# A minibinder against an Mth938-like protein

A methionine sits on a loop of the Mth938-like domain-containing protein from Actinomycetes, offering a flexible, greasy side chain in a site that also holds aromatic, polar and charged residues. This protein is the target for an 85-residue minibinder.

Target sequence: MDVEDLGVGKDFKLYPSGGRPWDWSETGTRHSPGVQPDDVLELLAHGATTVVLSRGMQLQLQVDPRTLRLLEERGVTVHVAETTEAVQIYNDLATSGTAVAGLFHSTC

Starting binder: SRRIGPRALFEMMLGEYVDPDGPYNEEDRRQVLAIIDEVERRMPMSGRERAVVEAFRRAVENDPGWKAAFETFMADLEAAEDEDS

Computed backbone of the complex, before any changes:
């Protein structure tokens, strides 16, 4: 599978009180330069104060620097991690009552 | 906020490797086994959930048609998660 293709496998957006499949073509996301500002704006619109961004198990998905700047400007706490670690961070935050959202990308 | 359980994680991580109509090759088998090991290492799982995962692992290791076992694996894992909640 070409790593520059739009996400393969099953990817998800999760946010307080909900979630949906994440379709990279909606915003034009690719592995490089990575997660786009528009990918995270939806999470903020659903009330997130903390965002978890997974990079896949193989760390192929980048996070566009513009996305990190947007989150910083909005005062949103950000965690970026490999996908299994990202799931653990997300679950811990959700269990503690944090208004957490996340983007979860599969292996690649 | 909703917790991500083992079923959701396996569905997300294994999806591209387990198409029963796709090619069967050793690289996919190796990747699936590695993902099982990593999820078991990282995710808390009940005894029932672990038993379901082990049955799938054995199918991956031993059954020439192992990709077809994925649908049953997902259903059994969902049932194990519900019974232990």
């Amino acid at each position: 599978m070409d790593v520059e293709d739009l996400g393969v496998g099953k990817d998800f957006k999760l946010y307080p009180s909900g979630g949906r499949p994440w379709d990279w073509s909606e915003t034009g996301t690719r592995h490089s330069p990575g997660v786009q500002p528009d990918d995270v704006l939806e999470l903020l619109a659903h009330g997130a104060t903390t965002v978890v961004l997974s990079r896949g198990m193989q760390l192929q998905l980048q996070v566009d620097p513009r996305t990190l700047r947007l989150l910083e400007e909005r005062g949103v706490t950000v965690h970026v991690a490999e996908t299994t670690e990202a799931v653990q961070i997300y679950n811990d935050l959700a269990t503690s009552g944090t208004a957490v959202a996340g983007l979860f990308h599969s292996t690649c | 906020s909703r917790r991500i359980g083992p079923r959701a994680l396996f569905e997300m991580m294994l999806g591209e490797y387990v198409d029963p109509d796709g090619p069967y090759n050793e690289e996919d088998r190796r990747q699936v086994l590695a993902i099982i090991d990593e999820v078991e290492r990282r995710m808390p799982m009940s005894g029932r959930e672990r038993a379901v995962v082990e049955a799938f692992r054995r199918a991956v290791e031993n059954d020439p048609g192992w990709k077809a076992a994925f649908e049953t694996f997902m259903a059994d894992l969902e049932a194990a998660e519900d019974e232990d909640s």

All structures and binding outcomes here are computed predictions, untested by experiment. Each variant is made from the incumbent, the best design so far, and compared with it.

## The first helix and the leading loop

What does Y17F do in the binder's first helix? Predicted binding is unchanged. Y17 rests against target T107, whereas phenylalanine, lacking the hydroxyl, finds no lasting partner. Binder S1 also leaves target A94, so neither contact appears essential.

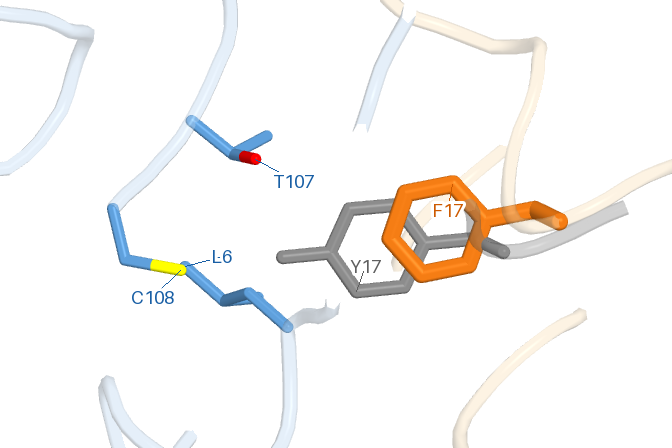
Y17F near target L6, T107 and C108, with the old side chain in gray, the new one in orange and target residues in blue. Dashes in these pictures mark polar contacts in a single prediction; the text counts only contacts that most of the models share.

How does the charge reversal E11R fare in the same helix? It leaves predicted binding about the same. Arginine gives up the salt bridge to target K10 and only grazes target G7. Binder E16 now pairs with K10, which may compensate.

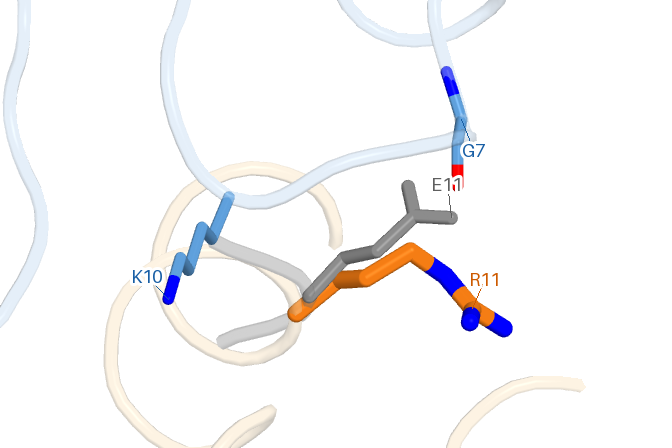
E11R with target G7 and K10.

What happens next door with M12N? Predicted binding is reduced. M12 nestles against target F12, F104 and S106, and a short, polar amide probably suits this largely aromatic patch poorly. The variant cannot be placed reliably on the target, so its new contacts are unknown.

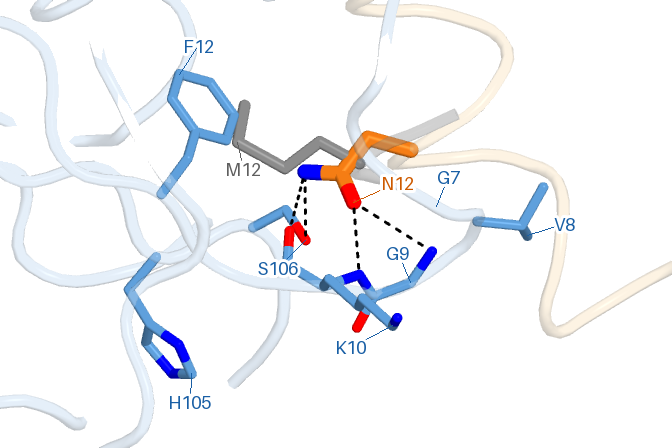
M12N with nearby target residues, including F12, H105 and S106.

Does Y17L make a difference? Predicted binding holds level. Like phenylalanine, leucine loses the contact with target T107 and makes no steady replacement, suggesting that neither the ring nor the hydroxyl contributes much.

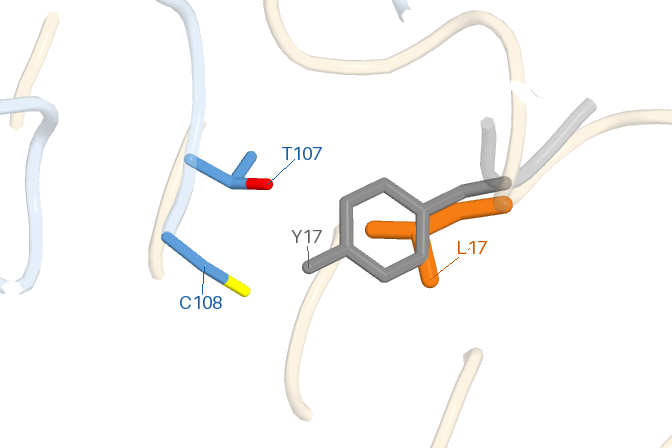
Y17L beside target T107 and C108.

What comes of E11K? There is no real change in predicted binding. Lysine trades the salt bridge with target K10 for a hydrogen bond to the backbone of target G7, while binder E16 settles against K10. Position 11 seems to accept either charge.

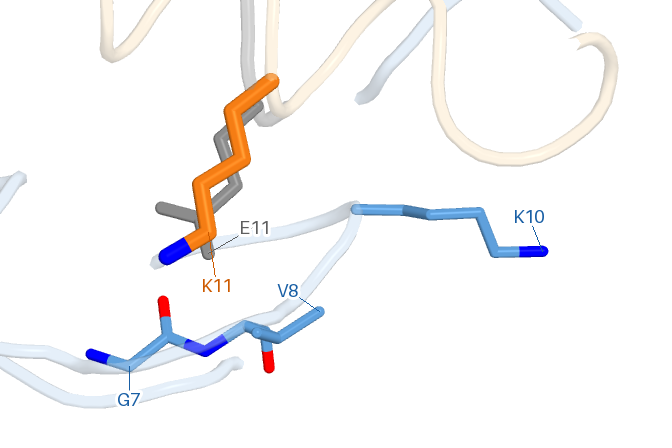
E11K with target G7, V8 and K10.

And R3H, in the binder's leading loop? Predicted binding is unchanged, and the starting design remains the incumbent. Histidine lies against target N91 as arginine does. Binder R2 loses its backbone hydrogen bond to target Y90 at no evident cost.

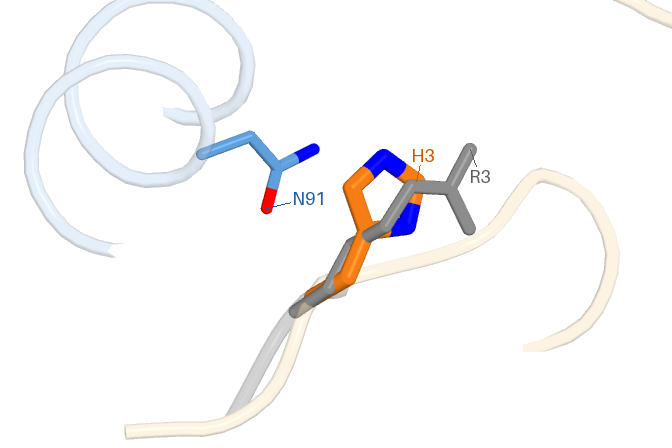
R3H next to target N91.

## The second helix and the loop beyond it

What does E38H do in the binder's second helix? Predicted binding is greatly improved, and this variant becomes the incumbent. E38 touches target M57 but holds its negative charge close to target E82. Histidine keeps the M57 contact, lies against E82 and forms hydrogen bonds to both E82 and target T84. The gain probably comes from replacing repulsion with a ring that can both pack and hydrogen bond. Elsewhere, binder P44 meets target Q88 and binder S1 leaves target A94.

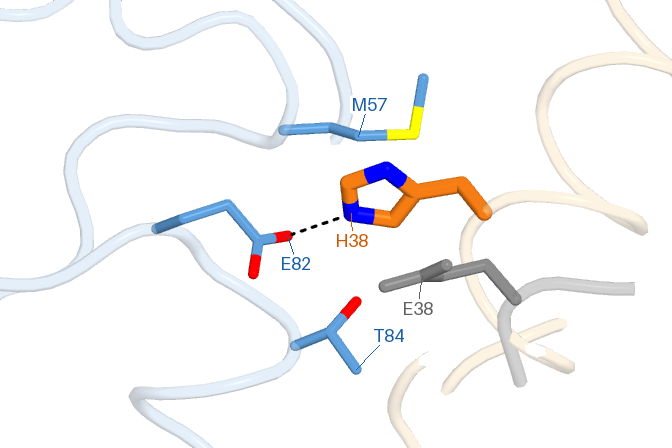
E38H among target M57, E82 and T84.

How does P44R fare in the following loop? It improves predicted binding, making E38H/P44R the incumbent. Proline simply rests against target Q88. Arginine keeps that contact, hydrogen bonds to Q88 through both backbone and side chain, and forms a salt bridge with target D92. Its reach, its charge and the backbone NH that proline lacks may all help. Binder M13 and I35 also gain contact with target T107.

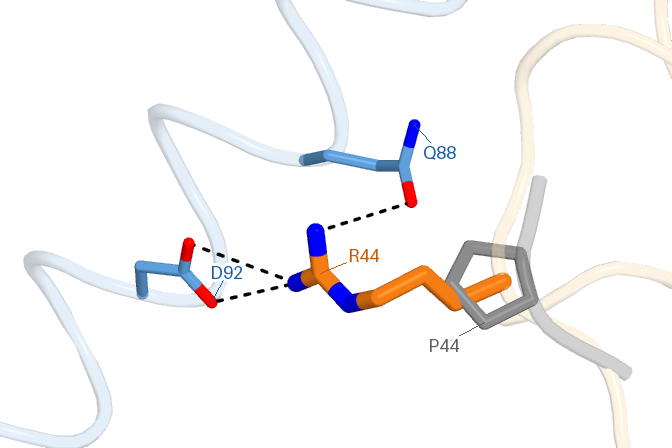
P44R with target Q88 and D92.

## The fourth and second helices

What follows from A80V in the binder's fourth helix? Predicted binding stays where it is. Neither alanine nor the bulkier valine holds a target contact, and binder R2 slips away from target P16 without apparent penalty.

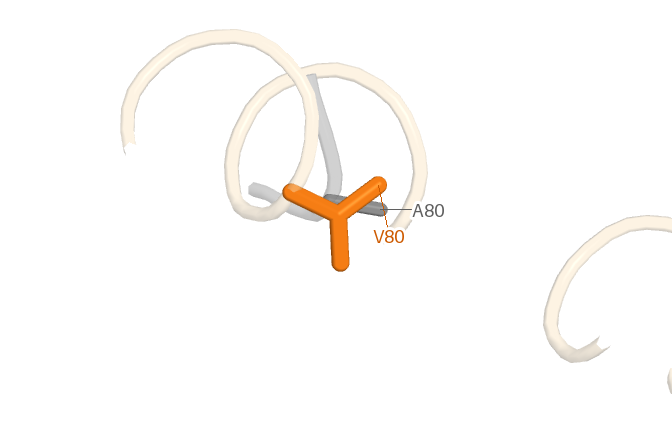
A80V, with no target residue close enough to draw.

Does D82A, in the same binder helix, matter? Predicted binding is unchanged. This position has no steady target partner with or without its charge. The contact between binder R2 and target P16 again disappears.

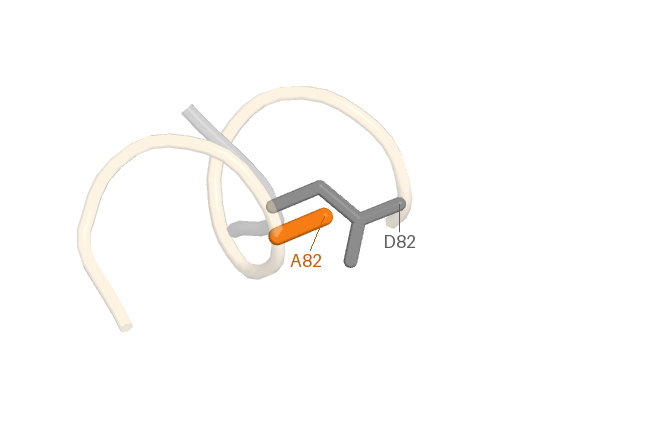
The binder's D82A substitution, with no target residue in range.

What about Q31S in the second helix? The variant matches the incumbent in predicted binding. Q31 only brushes target M57 and Q58, so the shorter serine, which holds neither, probably has little to lose. Binder R2 parts from target P16 here too.

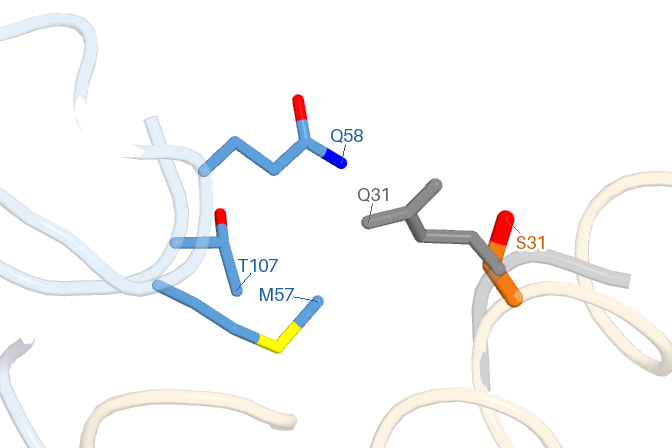
Q31S near target M57, Q58 and T107.

What is the effect of H38Q? It reduces predicted binding, so H38 stays. Glutamine still touches target M57 and hydrogen bonds to target E82, but no longer packs against the latter. Binder R42 gains a salt bridge to E82 while losing its backbone hydrogen bond to target Q88. Packing is also lost between binder R44 and Q88, and between binder L9 and target T84. Histidine's ring therefore seems to offer a fit that a neutral hydrogen-bonding group alone does not.

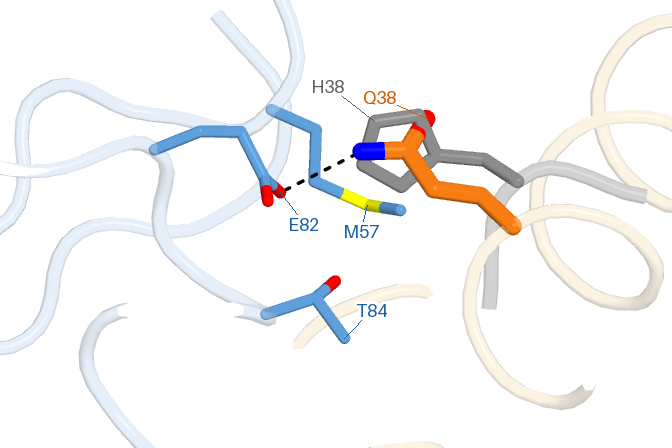
H38Q among target M57, E82 and T84.

How does F70Y fare in the fourth helix? Predicted binding is much the same. Neither ring makes a lasting target contact. Binder I4 picks up a contact with target F12, while binder R2 loses its own with target P16.

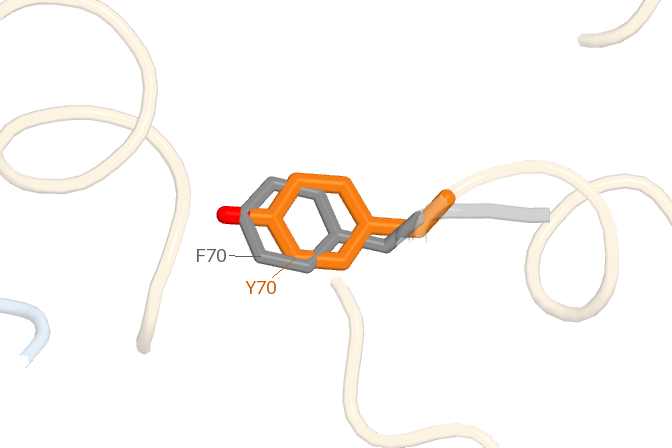
F70Y, with no target residue near enough to show.

## The first helix and its neighbor

What does shortening an acid with E16D do? It leaves predicted binding unchanged. In the incumbent, this first-helix glutamate has no steady target partner, and aspartate finds none either.

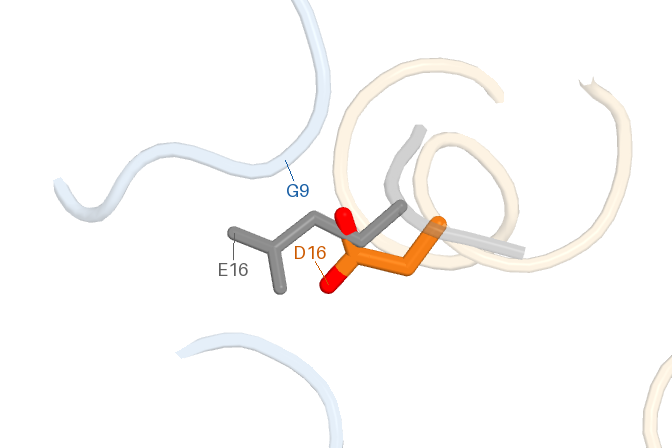
E16D near target G9.

And Q31A, in the second helix? Predicted binding again holds level. Alanine gives up the glancing contact with target M57 and Q58, and binder I4 gains target F12. As with serine, the result suggests that the glutamine is dispensable.

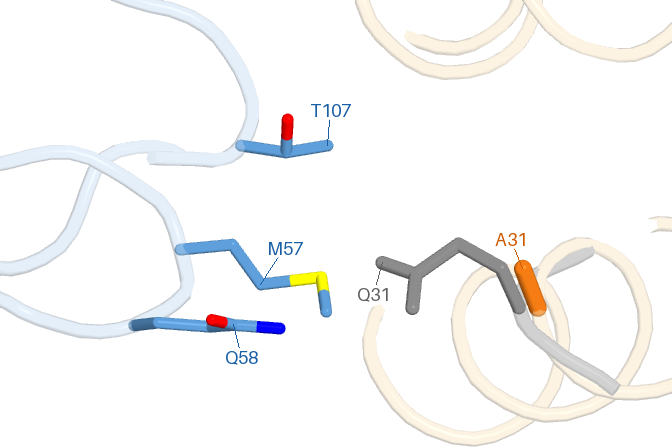
Q31A near target M57, Q58 and T107.

What happens when M13G removes a first-helix side chain? Predicted binding is about the same. M13 lies against target M57, T83 and T107, whereas glycine only skims target S106 and T107. Binder R2 leaves target P16, and binder L9 gains contact with M57, perhaps making up for some of the lost packing.

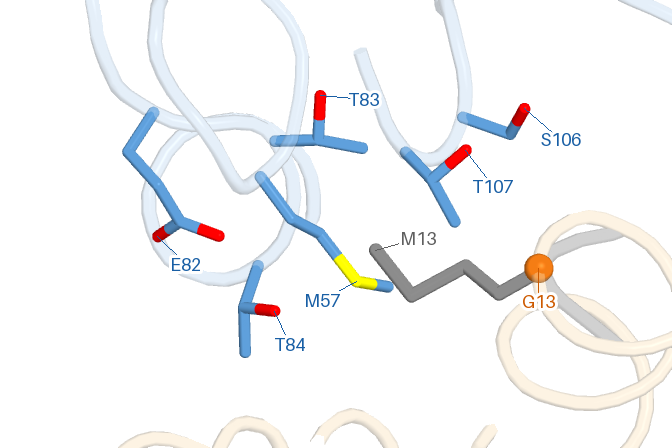
M13G with surrounding target residues, including M57, T83, S106 and T107.

What does L9N do, a helical turn away? Predicted binding is greatly reduced. Leucine sits against target T84, and asparagine replaces that packing with a hydrogen bond to the same residue. Binder M13 and I35 stop packing against target T107, and binder R2 leaves target P16. New contacts do not offset the change: a backbone hydrogen bond from M13 to T107, and binder R42 forming a salt bridge with target E82 and touching target E85. Leucine's nonpolar bulk probably helps seat the helices, while an amide would be costly to shield from water.

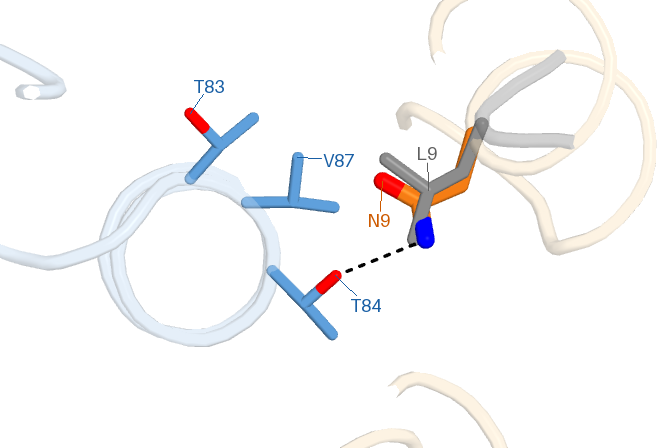
L9N with target T83, T84 and V87.

## The interface as a whole

The best design is E38H/P44R, with a confidently modelled interface and greatly improved predicted binding over the start.

Final binder: SRRIGPRALFEMMLGEYVDPDGPYNEEDRRQVLAIIDHVERRMRMSGRERAVVEAFRRAVENDPGWKAAFETFMADLEAAEDEDS

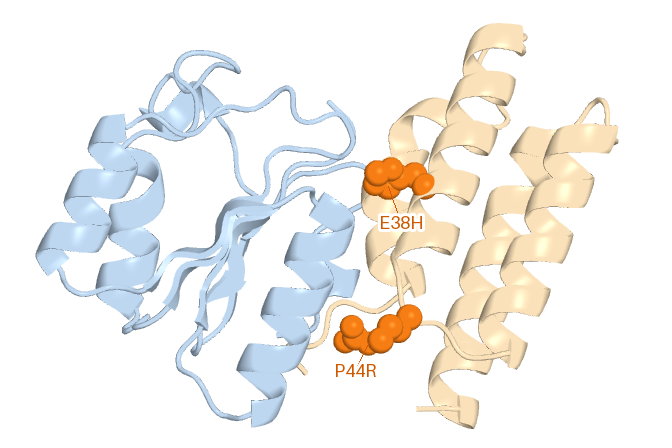
The final complex, with the target in pale blue, the binder in pale orange and the E38H/P44R side chains as orange spheres.

What does this target want from a binder? The predictions favor nonpolar side chains at binder positions 9 and 12: leucine against target T84, and methionine against target F12 and F104. Binder I4 also occupies a hydrophobic patch, formed by target L14, V87, Y90 and F104, though no variant tests it. On the polar side, they favor histidine at position 38, beside target M57 and E82, and arginine at position 44, reaching target Q88 and D92.

The substitutions tried at binder positions 3, 11, 13, 16, 17, 31, 70, 80 and 82 make little predicted difference, even where a salt bridge or a whole side chain is lost. The predictions argue against an acid facing target E82, against exchanging the H38 ring for glutamine, and against a short polar residue such as asparagine in place of L9 or M12.